# Design review: a minibinder against High mobility group protein D-like

The target is High mobility group protein D-like, from the melanogaster subgroup.

Target sequence: MPHCGPRPKKPVNEFLMWINSAGRNYIRAMHPGISPQEVLMKGSEMWGAMVDEEKVVWQEAARTAMADYKKKLEKWNTHKEQSEKTTQTDETVDRSA

Starting binder sequence: EEEEEEEEEDEDEEEEALIIAKILTRRFEKLLKEYQRVKRNPGGSPESERIKAIIFRLLAHFVFFFKENPDNPPVEEAFKKFLKLVKSVLQ

In silico complex, binder last:
Amino acid sequence: MPHCGPRPKKPVNEFLMWINSAGRNYIRAMHPGISPQEVLMKGSEMWGAMVDEEKVVWQEAARTAMADYKKKLEKWNTHKEQSEKTTQTDETVDRSA
Amino acid sequence: EEEEEEEEEDEDEEEEALIIAKILTRRFEKLLKEYQRVKRNPGGSPESERIKAIIFRLLAHFVFFFKENPDNPPVEEAFKKFLKLVKSVLQ
């Protein structure tokens, strides 16, 4: 919806945050020639073996992103309600239209 | 959805990178302080080696994280600070 801005996107979990931001390329450097599917398998293994002091970085990042998402979503919902008059379609699809 | 395509995915990725950079910096500073503290203790050698190993693994991840975010000033500042602190740990 143009005037209320875009709906916020749900952030990825801590594993995906790690693998997308750093882990994938770390694994490729450690295992030259590894396939994308094998990267994900290796990533899962490394994540499971990762010590808490390393995991906490990505866990906190995911938690922070989720909190920011929830704030943006609440603002987006409020703005959407203002734009569309409240509750036109909340409980009964198209009945008021 | 044309609305979501008009939203720049780059901004979402930049926001994630900013969050990651802040947390990496904070956690890394905490680890370095802990390393320096235990390194000074005569009986802390196994603990200091454990923390150093964690620092090196985070360094490796940070190198690749930084490479994925080259034009992000908060990430760049965090990486420069990280390198200074790692250098002090290795000395």

All structures here are computed models of the binder with its target, and all binding outcomes are predictions, not measurements.

## Helices 1 and 2 and the acidic N-terminus

In round 1, L31A is predicted to impair binding severely. Leu31, in binder helix 1, has no stable contact with the target, yet with alanine there the binder cannot be placed on the target reliably. No lost contact accounts for this. The leucine may support the binder's own fold, which a methyl group would do poorly. The starting design remains the parent, the best design so far and the one that is mutated next.

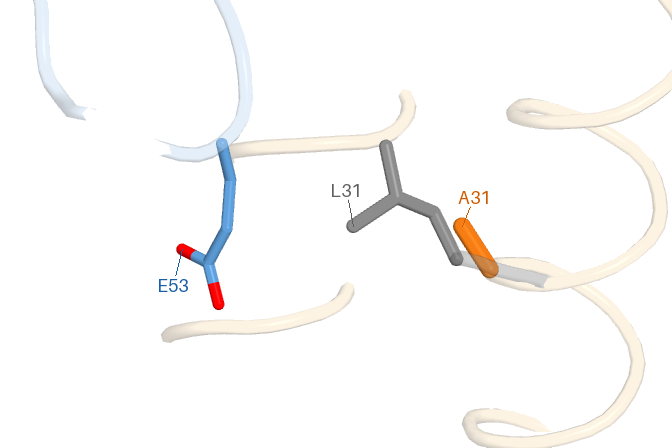
L31A near target Glu53, with the old side chain in gray, the new one in orange and the target in blue. These views use one predicted model apiece and draw its polar contacts as dashes; the text counts only contacts that most of the models share.

Round 2 tests E68D, which is predicted to be neutral. Glu68 in binder helix 2 hydrogen-bonds to target Asn25, and aspartate does the same. The carboxylate appears to reach its partner even on a shorter side chain. The parent keeps Glu68.

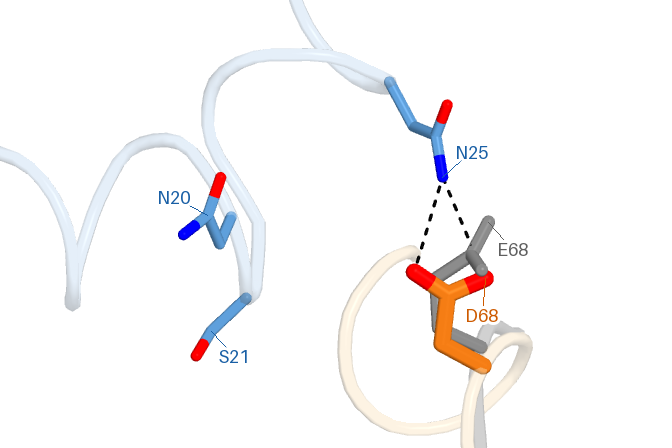
E68D with target Asn20, Ser21 and Asn25.

R27K+F64H, in round 3, scores below the parent and is dropped. Binder Arg27 lies against target Val56 and Val57 and forms a salt bridge with Glu60. Lysine keeps the valine contacts but trades the bridge for contact with target Glu53, including a hydrogen bond to its backbone. On helix 2, binder Phe64 covers target Asn25, Tyr26 and Ala29, whereas the smaller, more polar histidine misses Ala29. Either loss could matter, and this pair does not separate them.

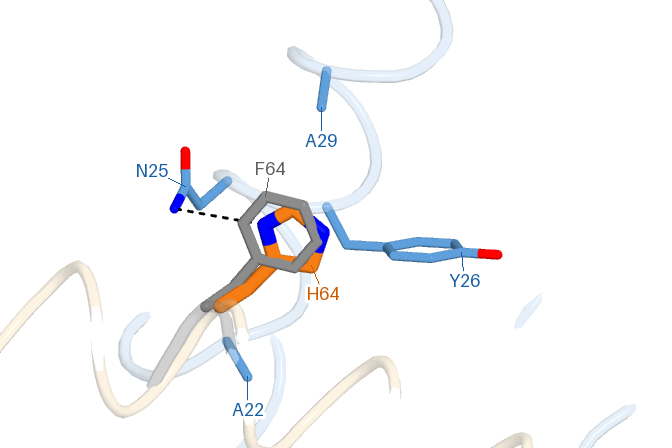
F64H with target Ala22, Asn25, Tyr26 and Ala29.

Round 4 brings E3R, and predicted affinity is essentially unchanged. Neither residue in this N-terminal loop of the binder holds a contact with the target, which may be why reversing the charge matters so little. Binder Glu8 comes to rest against target Pro6 without evident benefit, and the mutation is not kept.

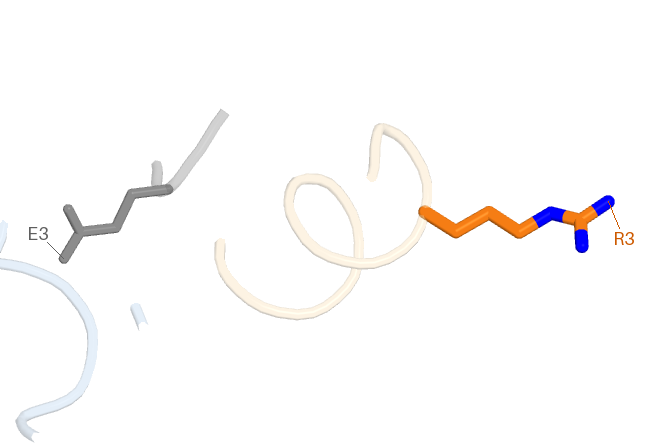
E3R, with the old binder overlaid on the new pose and no target residue near enough to show.

With F65Y in round 5, predicted affinity falls sharply. Binder Phe65 sits against target Ser21, while the tyrosine variant yields no trustworthy arrangement of the complex. The only chemical addition is a hydroxyl, so the ring's tip may lie where there is no room or no partner for a polar group. Phe65 stays.

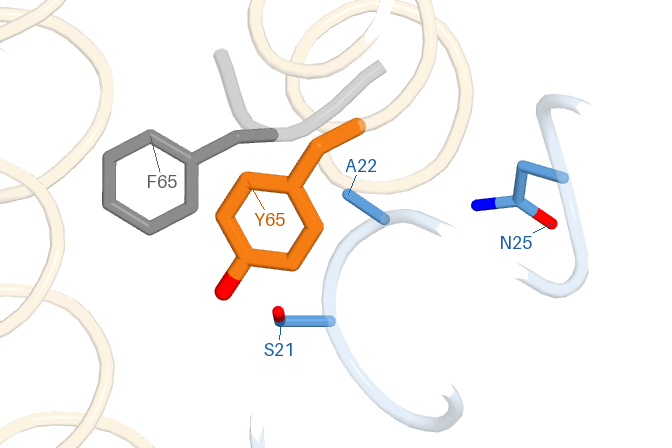
F65Y with target Ser21, Ala22 and Asn25.

## Helix 1 and the surface around target Val57

In round 6, E7N+I23A is predicted to improve binding. Binder position 7 makes no lasting target contact before or after. Binder Ile23 touches target Val57, Glu60 and Ala61, and alanine retains only Ala61, so the gain does not come from added contact at these positions. A smaller side chain might let the helices settle together, or removing an acidic residue might help, but neither mutation is tested alone. Both are carried into the new parent.

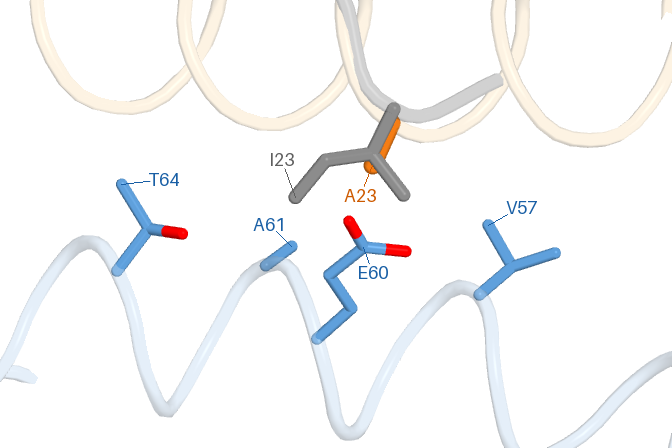
I23A with target Val57, Glu60, Ala61 and Thr64.

Round 7, E8K+R27L, is predicted to be strongly deleterious. Binder position 8 only grazes target Pro6, whichever charge it carries. In this parent, binder Arg27 rests on target Val56 and Val57 without its earlier salt bridge, and leucine reaches only Val57. A branched, wholly nonpolar side chain may suit these valines poorly because acidic residues flank them, although the charge reversal at position 8 could also contribute. Neither mutation is retained.

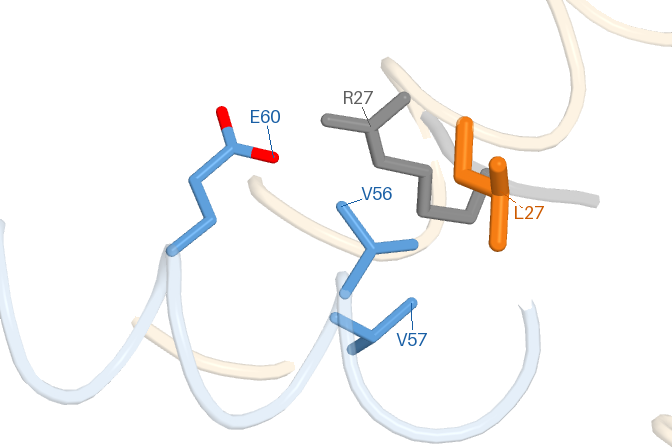
R27L with target Val56, Val57 and Glu60.

R27Q, in round 8, scores above the parent. Glutamine preserves the contacts with target Val56 and Val57 and adds a hydrogen bond to the backbone of target Glu53. Nearby, binder Ala23, Leu31 and Ile54 gain contact with target Val57, Glu53 and Glu54, respectively. Glutamine plausibly fits because its methylenes cover the valines while its amide reaches the backbone. Lysine made a similar bond in round 3, in a design that also carried F64H, so that bond does not guarantee a gain. Gln27 joins the parent.

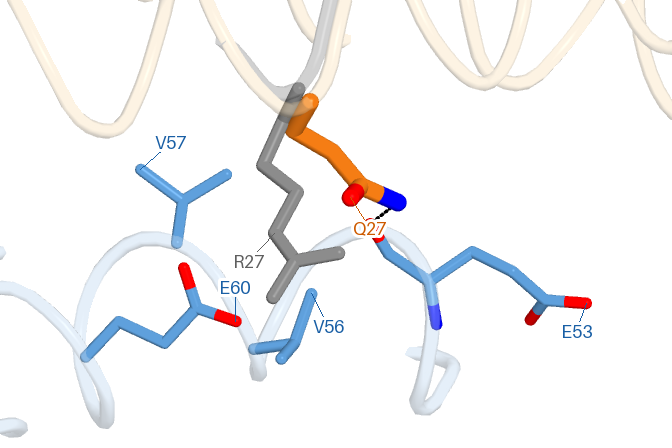
R27Q with target Glu53, Val56, Val57 and Glu60.

Round 9 introduces L24Y, and predicted affinity rises. Binder Leu24 contacts only target Val57, whereas tyrosine extends to Trp58 as well. A larger aromatic surface next to the tryptophan is a likely source of the gain. It comes even though binder Leu31 loses touch with target Glu53, and binder Ile54 and Leu58 with target Glu54. The parent now carries E7N+I23A+L24Y+R27Q.

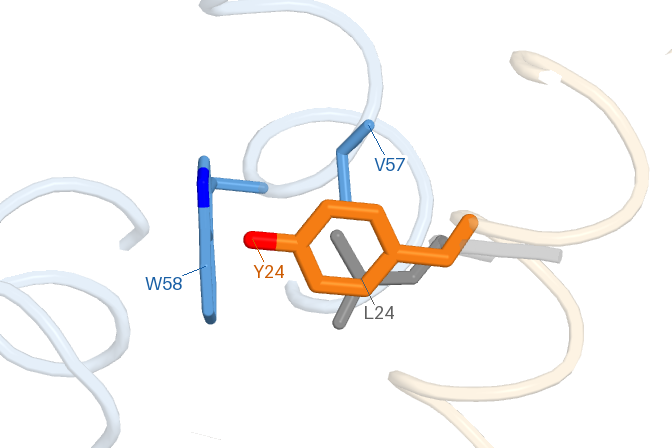
L24Y with target Val57 and Trp58.

## The patch around target Tyr26 and positions outside the interface

F64P, in round 10, is predicted to be very harmful. In the parent, binder Phe64 spreads over target Ala22, Asn25, Tyr26 and Ala29. Proline keeps only Ala22 and Tyr26, and binder Ile54 also parts from target Val51. Proline lacks the backbone NH needed for helical hydrogen bonding, so the cost probably combines lost ring surface with strain in helix 2. The parent is unchanged.

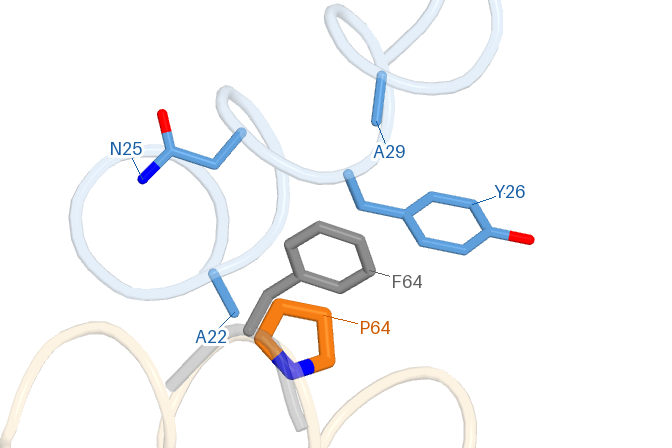
F64P with target Ala22, Asn25, Tyr26 and Ala29.

In round 11, V38L scores level with the parent and is not adopted. Neither valine nor leucine at this helix 1 position engages the target. Binder Glu8 picks up target Pro6, and binder Glu9 forms a salt bridge with target Lys9, but these contacts between the N-terminal regions bring no evident advantage.

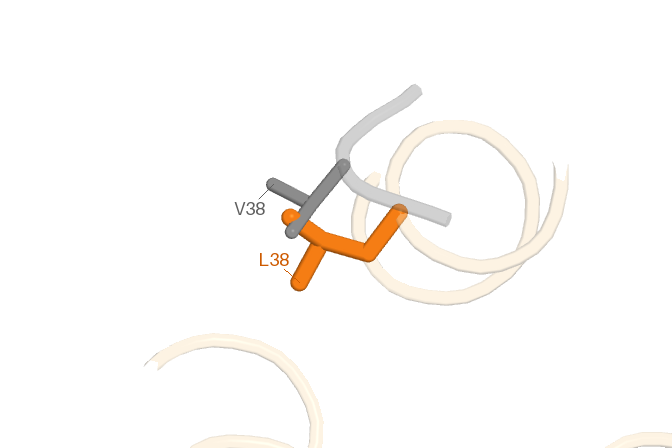
V38L, with no target residue close enough to appear.

V86L follows in round 12 and is predicted to be harmless, though no improvement. Position 86 lies in binder helix 3 and has no persistent target contact with either side chain. The binder seems to absorb the slightly larger hydrophobic residue, and the parent keeps Val86.

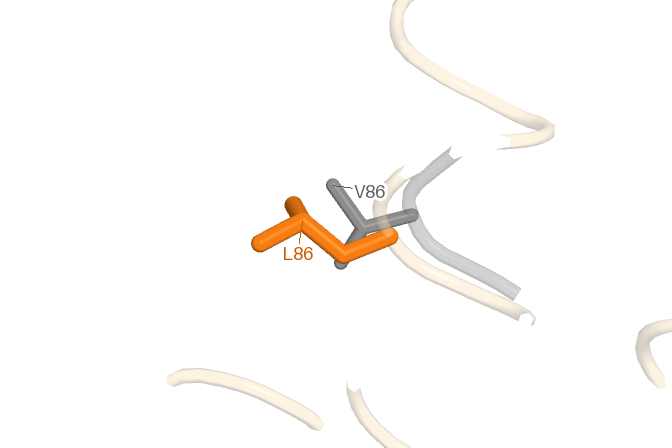
V86L, with no target residue within drawing range.

Round 13 combines A60I+F64P, which is predicted to impair binding. Binder Ala60 only brushes target Tyr26, and isoleucine makes fuller contact, while Pro64 again gives up target Asn25 and Ala29. The rest of the interface shifts too. Binder Arg57 gains target Val51, and binder His61 gains target Met50 and a hydrogen bond to Glu54. Binder Gln27 loses target Val56 and the Glu53 backbone bond, and binder Ile54 loses target Val51. The decline is milder than with F64P alone, suggesting that Ile60 partly compensates, but its value alongside Phe64 is unknown. The pair is set aside.

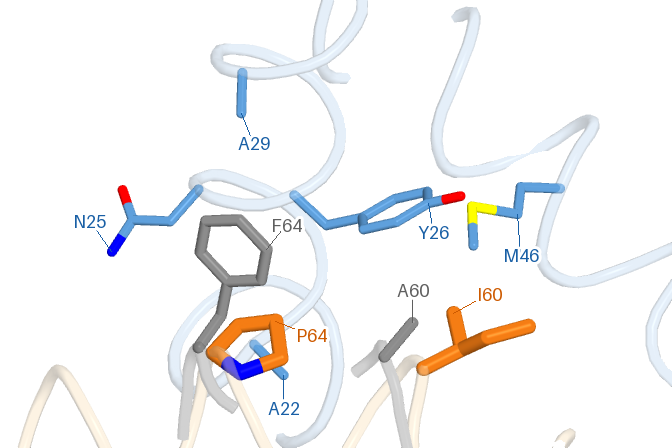
A60I+F64P with target Ala22, Asn25, Tyr26, Ala29 and Met46.

F64P+K84R, in round 14, scores far below the parent. Binder Pro64 is again limited to target Ala22 and Tyr26, and position 84 in helix 3 holds no target contact as lysine or arginine. The proline alone was enough for a loss of this size, and the conservative second mutation shows no sign of offsetting it. Both are discarded.

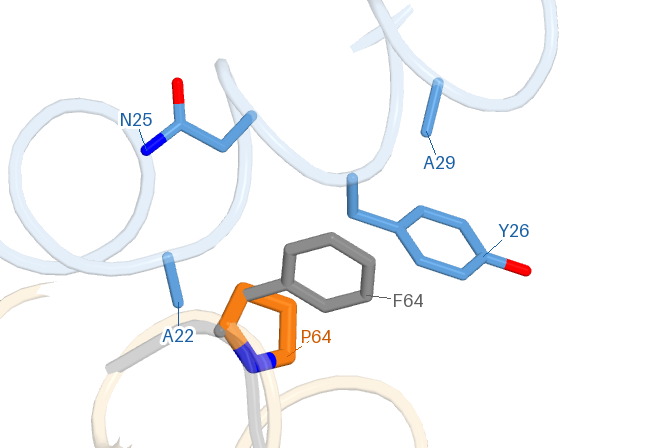
F64P as modeled in round 14, beside target Ala22, Asn25, Tyr26 and Ala29.

In round 15, S45V is predicted to be deleterious. Neither residue at binder position 45 has a stable target contact, and binder Ala23 and Leu58 actually gain contact with target Ala61 and Glu54, respectively. The contacts therefore do not explain the result. Serine often stabilizes the start of a helix, a role that valine could not fill in helix 2, but this is conjecture. Ser45 stays.

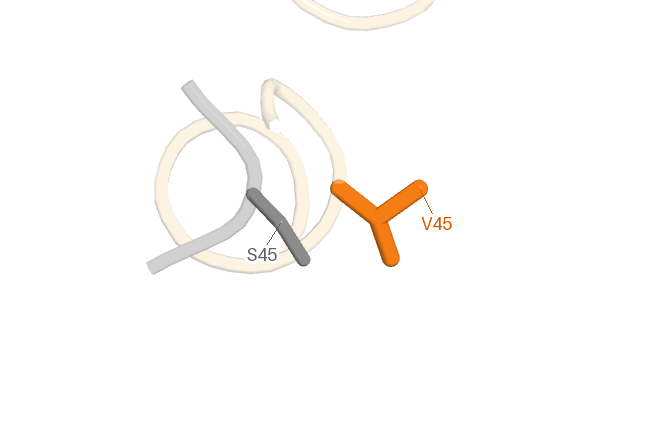
S45V, with no target residue near enough to draw.

Round 16 tests H61A+F62A, and predicted affinity falls steeply. Binder His61 lies against target Trp18 and Tyr26, and alanine reaches neither. Binder Phe62 has no regular target contact, nor does its replacement, though the ring may support the binder's core. Lost aromatic packing, a weakened fold or both could be responsible. New contacts from binder Glu8 to target Pro6 and from binder Leu31 to target Glu53 do not make up the difference, and the parent stands.

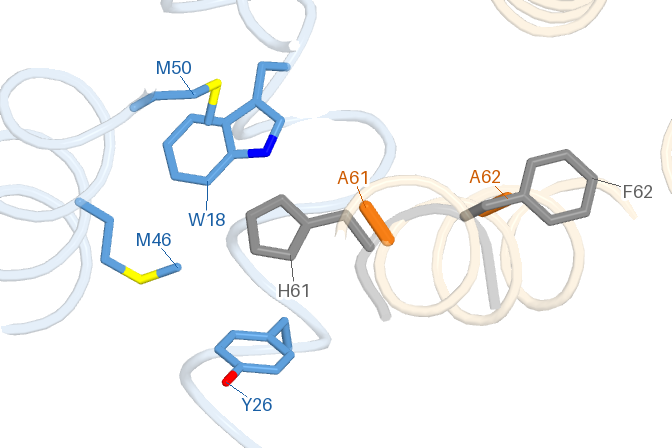
H61A+F62A with target Trp18, Tyr26, Met46 and Met50.

F64P+P74E, in round 17, is predicted to impair binding greatly and is not kept. Binder position 74, in helix 3, engages the target in neither form, while Pro64 once more loses target Asn25 and Ala29. Binder Ile54 leaves target Val51, and binder His61 exchanges target Tyr26 for Met50 and a hydrogen bond to Glu54. His61 made the same gains in round 13, so they are unlikely by themselves to explain the milder loss there.

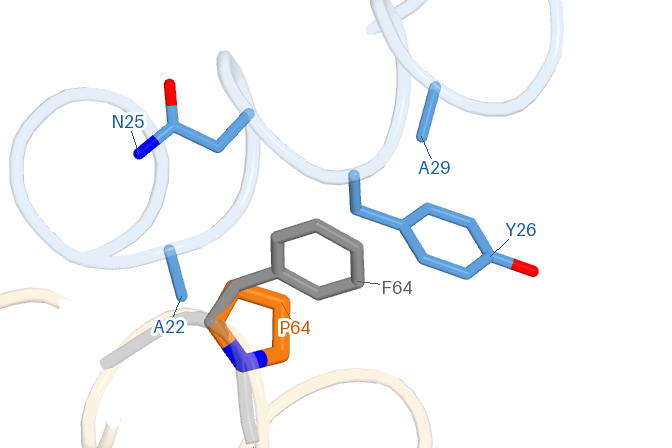
F64P as modeled in round 17, beside target Ala22, Asn25, Tyr26 and Ala29.

## Helix 1 beside target Trp58

In round 18, Y24I scores below the parent. Isoleucine keeps target Val57 but, like the original leucine, does not reach Trp58. Elsewhere, binder Ile54 gains target Glu54 and binder Phe65 gains target Ser21, while binder Phe64 loses target Ala22. Tyrosine outscores both aliphatic residues at position 24, which supports the inference that reaching the tryptophan matters. Tyr24 is retained.

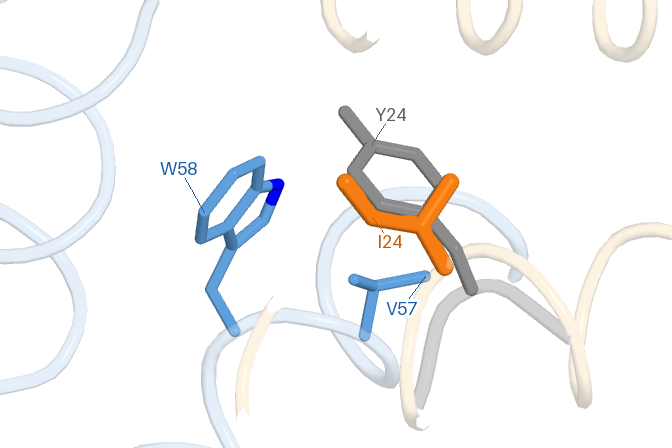
Y24I with target Val57 and Trp58.

## The whole interface

The best design is the parent established in round 9, E7N+I23A+L24Y+R27Q. It scores far above the starting design, and its interface is predicted with confidence.

Final binder sequence: EEEEEENEEDEDEEEEALIIAKAYTRQFEKLLKEYQRVKRNPGGSPESERIKAIIFRLLAHFVFFFKENPDNPPVEEAFKKFLKLVKSVLQ

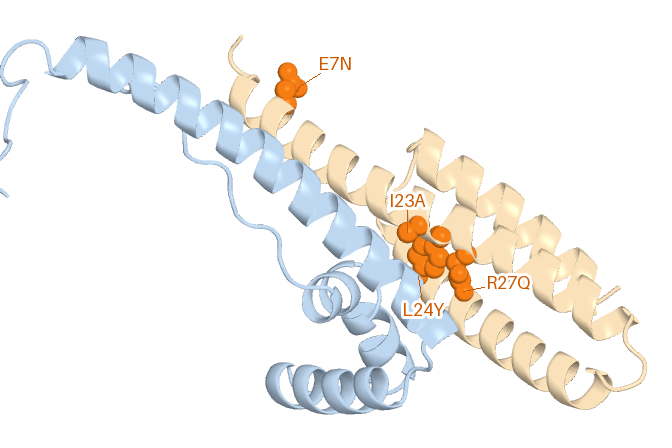
The whole final complex, with the target in pale blue, the binder in pale orange and the side chains that differ from the start as orange spheres.

On binder helix 1, the predictions favor an aromatic residue at position 24 that spans target Val57 and Trp58, and glutamine at 27 to cover target Val56 and Val57 while bonding to the Glu53 backbone. Alanine suits position 23, although its predicted benefit is inseparable from E7N. Binder Ile19 lies on target Ala61, Thr64 and Ala65, and binder Ile20 on target Met17 and Trp58; neither hydrophobic position was varied.

On binder helix 2, they favor a broad nonpolar ring at position 64, across target Ala22, Asn25, Tyr26 and Ala29. They also favor keeping binder His61, which meets target Trp18 and Tyr26, together with its neighbor Phe62. Either acidic residue at binder position 68 serves for target Asn25. Binder Ile54 adds contact with target Val51 and Glu53.

Modeled salt bridges join binder Arg26, Arg50 and Arg57 to target Glu60, Glu53 and Glu54, respectively. Binder Glu15 pairs with target Lys72 but also sits near the like charge of target Asp68. The contribution of each of these is untested.

The predictions argue against proline at binder position 64, tyrosine at 65, isoleucine in place of Tyr24, and trimming positions 61 and 62 together. They also disfavor L31A and S45V, so a binder residue without a stable target contact is not necessarily free to change.